The target is a bacterial RNA methyltransferase.

Target sequence: MAYDEGLSFRVEEILADTSAFIAKKMFGGIGYLFRGNMTCGVIQNALIVRLSQQDYQTALQKPNTRKFEMTGKEMRGWLLVDPDGTSDDNDLKNWINSALQFSATLPPK

Starting minibinder sequence: NIEEEFKEVFNDFIDNVKPKKELKKYFKKFKKILKKLKKEIEEEEDEEKKEEKEKELEKMMNSIAFVLIYKFGDNEDGLVEEFVKFFKQ

Structure prediction before any mutation:
Amino acid sequence: MAYDEGLSFRVEEILADTSAFIAKKMFGGIGYLFRGNMTCGVIQNALIVRLSQQDYQTALQKPNTRKFEMTGKEMRGWLLVDPDGTSDDNDLKNWINSALQFSATLPPK
Amino acid sequence: NIEEEFKEVFNDFIDNVKPKKELKKYFKKFKKILKKLKKEIEEEEDEEKKEEKEKELEKMMNSIAFVLIYKFGDNEDGLVEEFVKFFKQ
């Protein structure tokens, strides 16, 4: 069970200023929870981010993005960003910040 | 087949899982399905097909783990690890 640990390291460096995050490993991935809500993560070679419904719809129009589906079912609000969309550090930071903005609106779990 | 059986149980799980006490019935259903796939992996002699089945098993396990974290937050040493222990029994 493998995921891009180089990407997860870069994500964790960006999250280092937010001491409230908890990392949870999965099979072929890792998720980062802010106040008990999964905010972002790495699945295989892609970044996954949780966005508001409006930001999700806008983000799907951008390059290197795709819907996250499980068993063919769209998980609305969960966006995958492929490696070409995360190779630039500023792009990666922007995705993570967008996910943090949405996660901050959720009640703690 | 195994994929269709998994999809049926998984879609029910996403839509209907609520309190932790109902988790064990889903874990039993998942374990039964995943053990079938694990047996097919063990019996597969074609290395390419075996790798495809192993990736399928990982994908199913990841899907279950994702829902557990997404639905319950899993702030404690928790539900994903409980499922892993249950599956390995």

All structures and binding outcomes here are predictions from modeled complexes, not measurements.

When Phe6Ser+Asn62Leu+Lys71Trp is modeled, the complex is less stable than with the starting design, which remains the parent, the best design so far and the base for further edits. In binder helix 1, Ser6 gives up the contact Phe6 makes with target Thr71. In helix 3, Leu62 lies against target Met26, Phe27 and Ile43 but cannot make Asn62's hydrogen bonds to the backbone of Phe27 and Gly28. Binder Trp71, like the lysine, only grazes target Lys109. The losses may outweigh the new packing, but no single edit can be blamed.

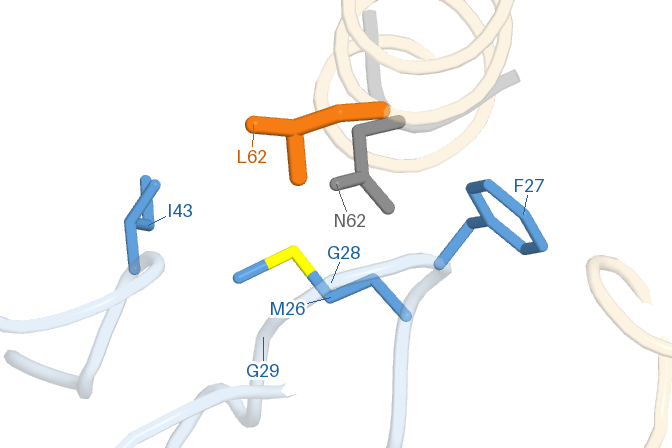
Asn62Leu near target Met26, Phe27, Gly28 and Ile43, with the old side chain in gray, the new one in orange and target residues in blue. Each close-up shows one of several predicted models, with close polar atoms joined by dashes; the text counts only contacts that most of the models share.

Binding is evaluated for Gly73Met, which is predicted to hurt it. Gly73 sits in a binder loop, lightly touching target Leu33, Gly36 and Lys109. The methionine cannot be placed reliably, so its contacts offer no explanation. The loop may depend on glycine's small size or backbone freedom, and the parent keeps it.

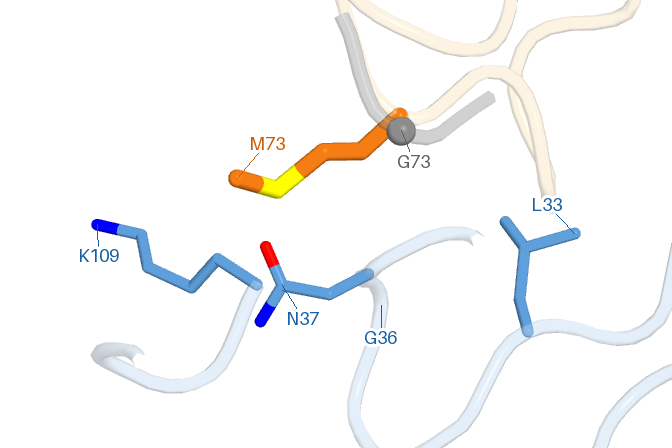
Gly73Met beside target Leu33, Gly36, Asn37 and Lys109.

Following Ile14Glu, the target is expected to be bound about as well as by the parent. Ile14, in helix 1, hardly reaches target Lys73, whereas glutamate forms a salt bridge with it and rests against both that lysine and target Met75. Binder Phe10 and Phe66 also pick up Met75, while binder Val84 loses target Phe27. The salt bridge may only repay the cost of stripping water from the charges. The edit is not kept.

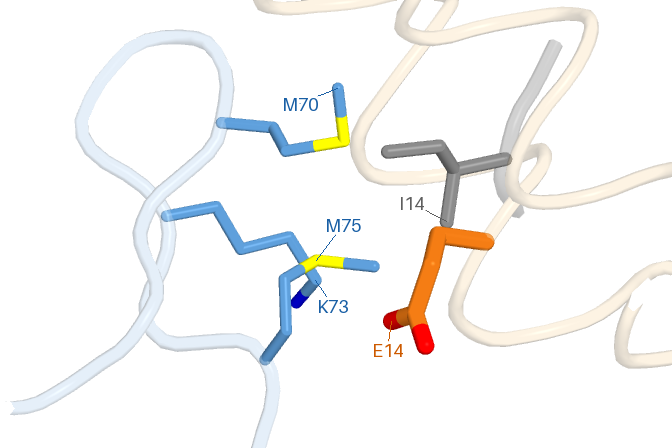
Ile14Glu with target Met70, Lys73 and Met75.

Modeling Phe66Tyr destabilizes the complex. From helix 3, Phe66 sits among target Met38, Ile48, Phe68, Met70 and Trp78, a hydrophobic patch on the strands. Tyrosine keeps Phe68 but otherwise shifts to target Met26 and Ile43. Nearby, binder Ile69 loses target Leu33, and binder Tyr70 loses its backbone hydrogen bond to target Lys109. The added hydroxyl probably suits this nonpolar site poorly and displaces the ring, so phenylalanine stays.

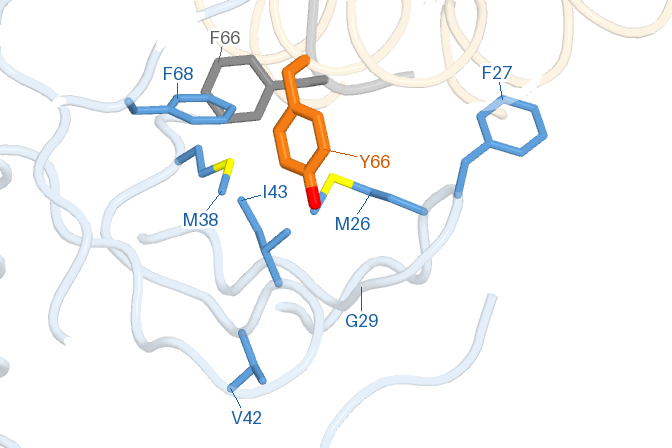
Phe66Tyr among target Met26, Met38, Ile43 and Phe68.

Evaluated on the same parent, Phe66Val hurts predicted binding. Valine retains target Phe68 and Trp78 but falls short of Met38, Ile48 and Met70. Binder Glu58 gains a hydrogen bond to target Gln44 and contact with Phe27, while binder Asn62 and Val84 stop packing against that ring. Valine is nonpolar but apparently too small to cover the patch, and it is dropped.

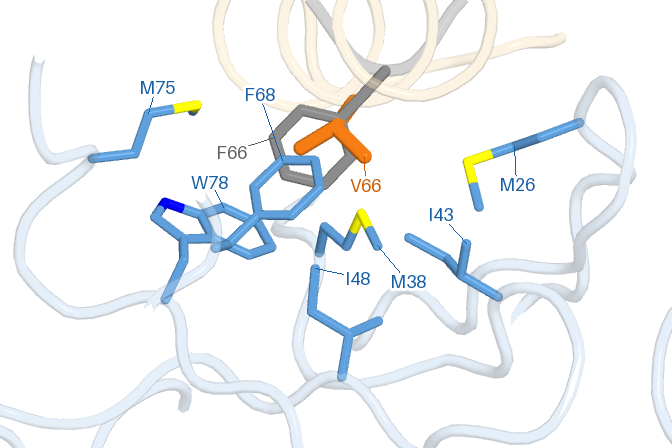
Phe66Val facing target Met38, Ile48, Phe68 and Trp78.

After Val80Pro, the design is predicted to hold the target about as well as the parent does. Val80, in helix 4, leans on target Phe27; proline leaves it and just brushes target Lys24. Proline also lacks the amide hydrogen used in helical hydrogen bonding, so its tolerance suggests that this position contributes little. The parent is unchanged.

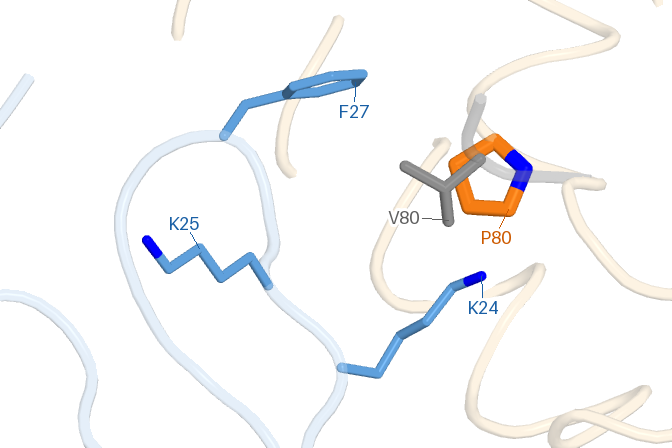
Val80Pro near target Lys24, Lys25 and Phe27.

When Asp77Gly is modeled, the stability of the complex is essentially unaffected. Asp77, in the binder loop, has only a glancing contact with target Lys24, and glycine has no lasting partner. Binder Asp74 forms a salt bridge with that lysine, so one acidic residue may be standing in for another. The edit is not carried forward.

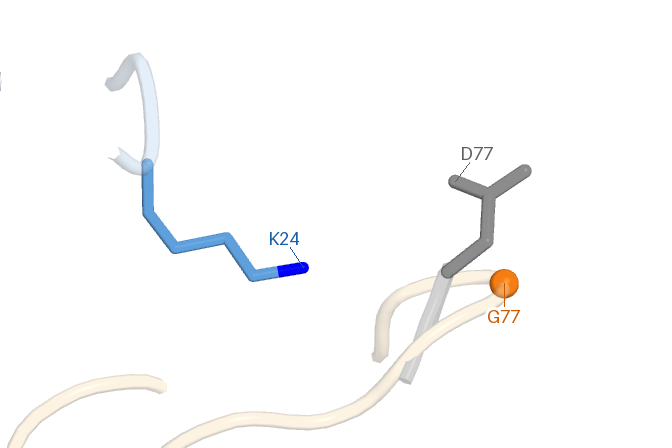
Asp77Gly beside target Lys24.

Binding is computed for Phe66Ile, which weakens it. Of the target patch under the phenylalanine, isoleucine holds only Phe68, and binder Val84 also comes away from target Phe27. Together with the valine and tyrosine designs, this suggests that the site needs the reach and flat face of a ring without a polar tip. Phe66 stays.

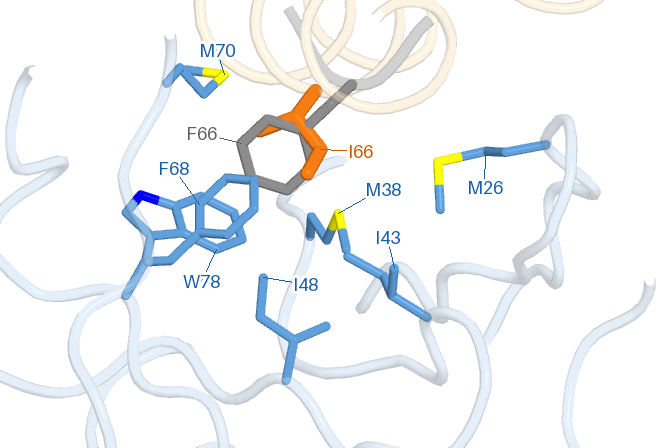
Phe66Ile among target Met38, Ile48, Phe68, Met70 and Trp78.

Following Ser63Gln, the target is expected to be bound better than by the parent. Ser63, in helix 3, scarcely reaches target Met70. The longer glutamine lies along that methionine and hydrogen-bonds to the backbone of target Thr71. It plausibly suits the spot by offering methylene groups to a nonpolar side chain and an amide to the adjacent backbone. This design becomes the parent.

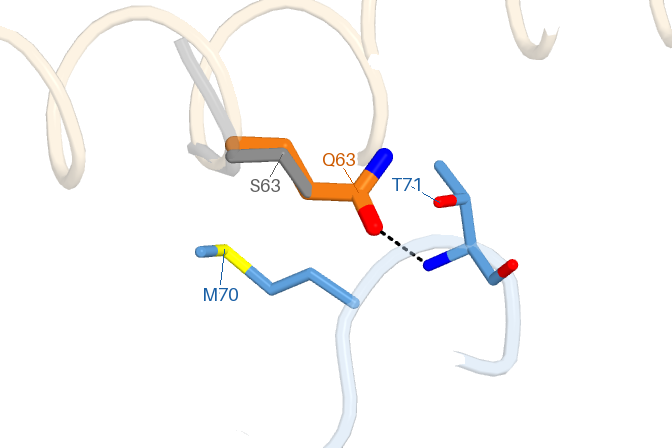
Ser63Gln with target Met70 and Thr71.

With Phe10Met+Glu58Arg+Asn62Gly, the modeled complex is about as stable as the new parent's. Met10 preserves helix 1's packing against target Met70 and Thr71. In helix 3, Arg58 loses Glu58's packing and backbone hydrogen bond at target Met1, and Gly62 loses the bonds to the backbone of target Phe27 and Gly28; both now only skim Phe27. Binder Gln63's hydrogen bond also disappears. The contacts do not explain why these losses cost so little. None of the edits is kept.

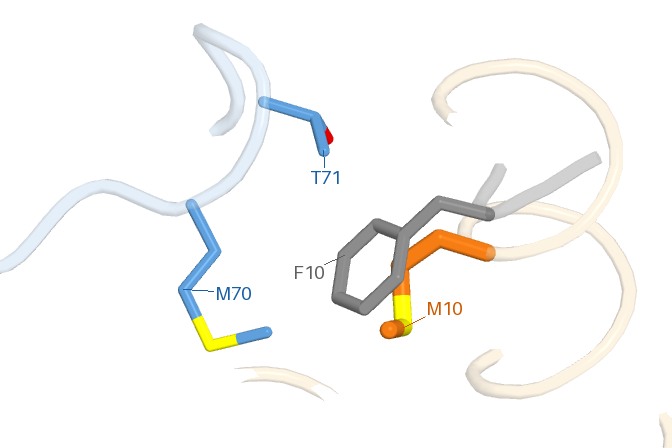
Phe10Met against target Met70 and Thr71.

Binding is evaluated for Gln63Gly+Gly73Pro+Val84Ile, which is predicted to hurt it severely. Gly63 forfeits the bond to target Thr71 and most of the contact with Met70. In the loop, Pro73 presses against target Gly36 and Lys109, while binder Tyr70 loses its backbone bond to that lysine. Ile84, in helix 4, meets target Phe27 as valine does. Glycine may loosen the helix and proline may constrain the loop, but their effects are not separated. The parent stands.

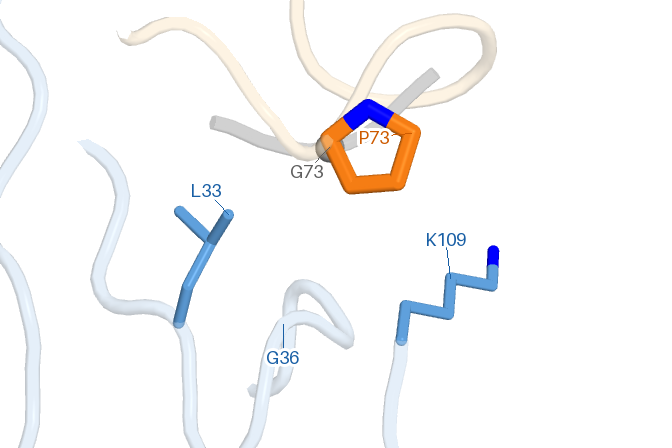
Gly73Pro beside target Leu33, Gly36 and Lys109.

Following Phe10Met+Asn62Lys+Gln63Ile, predicted binding is far worse than the parent's. Met10 keeps target Thr71 but loses Met70. Lys62 rests on target Phe27 and Gly28, and Ile63 on target Met70, but neither retains its predecessor's hydrogen bonding to the target backbone. Binder Phe6 also loses target Thr71, and binder Ile69 loses target Lys24 and Leu33. Since methionine at 10 and glycine at 62 are tolerated in another combination, suspicion falls on the bulky, charged Lys62 or the branched Ile63, though neither is isolated. The design is set aside.

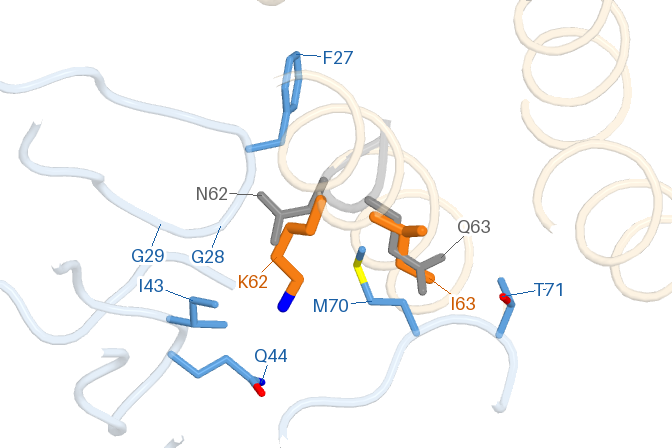
Asn62Lys+Gln63Ile with target Phe27, Gly28, Met70 and Thr71.

When Glu58Lys+Ala65Ser+Gly78Asn is modeled, the complex is stabilized. Ala65, in helix 3, touches target Met26 and Phe27; serine keeps the Met26 contact and hydrogen-bonds to the Phe27 backbone. Lys58 lies against target Met1 and Phe27 without glutamate's hydrogen bond, and Asn78 in the loop stays as marginal to target Lys24 as glycine. Binder Phe66 and Val67 gain target Ile43 and Met70, respectively. The serine's bond is a plausible contributor, though this design alone cannot assign credit. All three edits pass into the new parent.

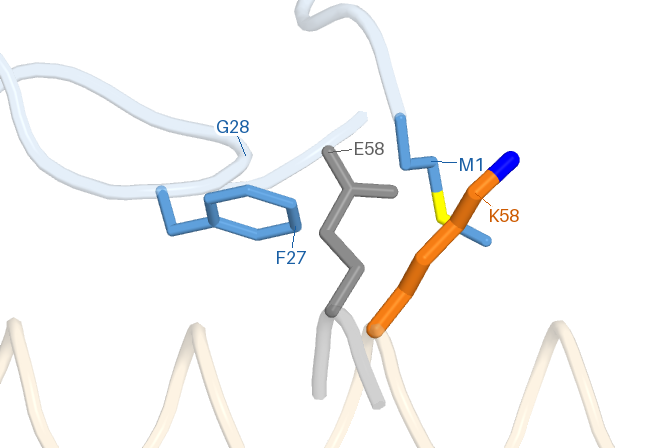
Glu58Lys near target Met1, Phe27 and Gly28.

On evaluation, Ile69Arg greatly harms predicted binding. Ile69, in helix 3, nestles against target Lys24, Met26 and Leu33, and arginine trades these for Met38. Other contacts shift too: binder Gln63 loses its bond to target Thr71 and binder Ser65 leaves target Met26, although binder Tyr70 gains target Arg50 and Met75. A long cation probably fits badly on a mostly nonpolar surface bordered by a lysine. Isoleucine is retained.

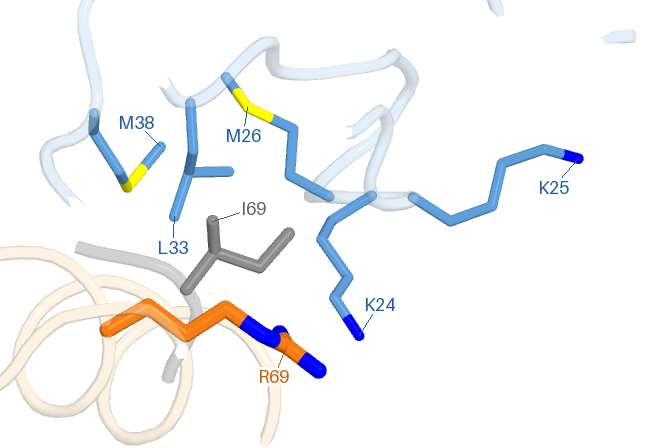
Ile69Arg among target Lys24, Met26, Leu33 and Met38.

After Ile14Phe, the target is predicted to be bound more tightly than by the parent. Ile14 only just reaches target Met70 and Met75, whereas the phenyl ring settles against both. Binder Ile69 also gains target Met38. Flexible, polarizable methionines pack well against aromatic rings, which may explain why phenylalanine helps where glutamate, on an earlier parent, makes little difference. This design becomes the parent.

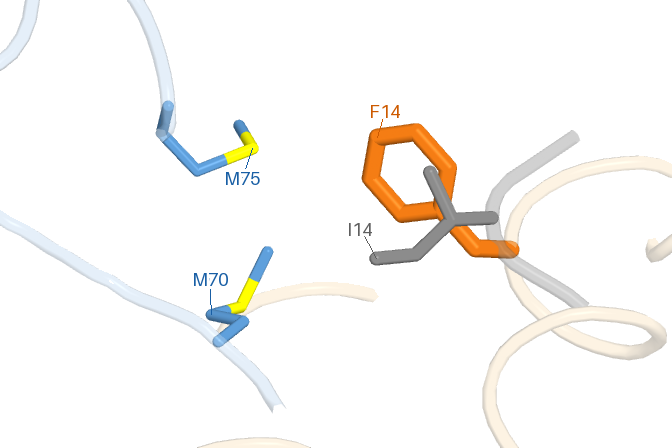
Ile14Phe with target Met70 and Met75.

Modeling Ser65Ala destabilizes the complex. Alanine still contacts target Met26 and Phe27 but has no hydroxyl to bond with the Phe27 backbone. Binder Val67 loses target Met70, and new hydrogen bonds from binder Asn62 to target Gly28 and from binder Lys71 to target Lys109 apparently do not compensate. This reversal isolates one part of the earlier triple edit and supports a contribution from serine, probably through its hydrogen bond. Ser65 stays.

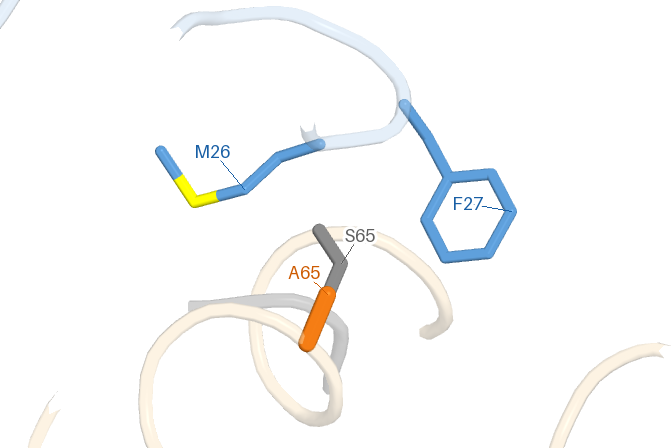
Ser65Ala beside target Met26 and Phe27.

Binding is computed for Ile69Leu, which neither clearly helps nor hurts. Leucine holds on to target Lys24 and Met26 while letting go of Leu33 and Met38. Set against the arginine design, this suggests that a nonpolar side chain of about this size matters more than its exact branching. The parent keeps Ile69.

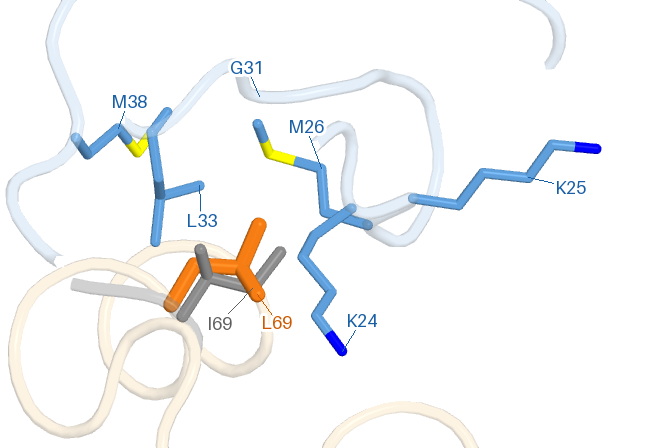
Ile69Leu among target Lys24, Met26, Leu33 and Met38.

Following Lys71Asp, the target is expected to be bound about as well as by the parent. At this helix 3 position, both side chains make only slight contact with target Lys109. Reversing the charge could in principle attract that lysine, but no salt bridge forms, and water probably screens so loose a pairing. The edit is not adopted.

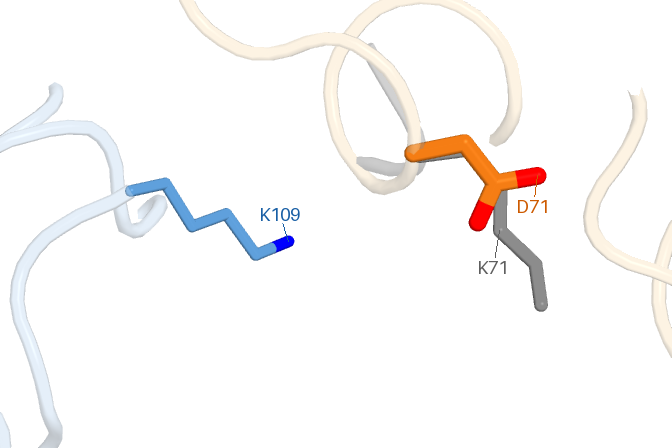
Lys71Asp near target Lys109.

The best design overall carries Ile14Phe+Glu58Lys+Ser63Gln+Ala65Ser+Gly78Asn. It is predicted to bind far better than the starting design, and its interface is modeled with confidence.

Final sequence: NIEEEFKEVFNDFFDNVKPKKELKKYFKKFKKILKKLKKEIEEEEDEEKKEEKEKELKKMMNQISFVLIYKFGDNEDNLVEEFVKFFKQ

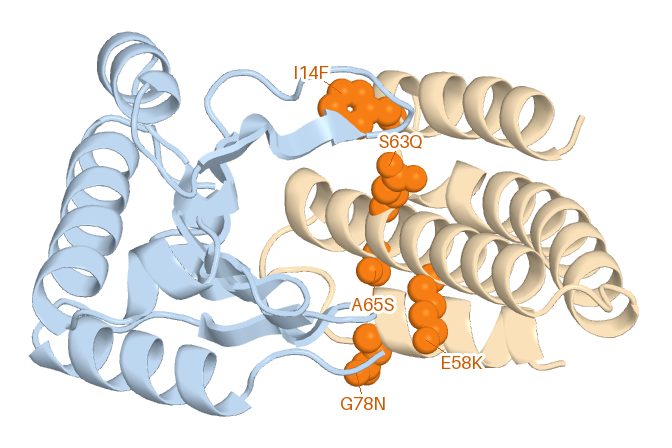
The whole final complex, with the target in pale blue, the binder in pale orange and the side chains that differ from the start as orange spheres.

The predictions favor a binder whose helix 3 covers the target's hydrophobic strands. Binder position 66 is best as phenylalanine, spanning target Met26, Met38, Ile43, Ile48, Phe68, Met70 and Trp78, and position 69 takes isoleucine or leucine. Around this core, they favor neutral polar side chains that both pack and reach the target backbone: glutamine at 63 for target Met70 and Thr71, and serine at 65 for target Met26 and Phe27. From helix 1, phenylalanine at 14 extends the packing onto target Met70 and Met75.

The predictions argue against tyrosine or smaller branched residues at binder position 66, arginine at 69, alanine at 65 and methionine in place of Gly73. Serine at 6, leucine or lysine at 62, glycine or isoleucine at 63 and proline at 73 are suspect, though seen only in combinations, and Lys58 and Asn78 likewise have no separately demonstrated benefit. Acidic residues at binder positions 14 and 71, near target lysines, bring no predicted gain, so the models favor close nonpolar fit and backbone hydrogen bonds over added charge pairing.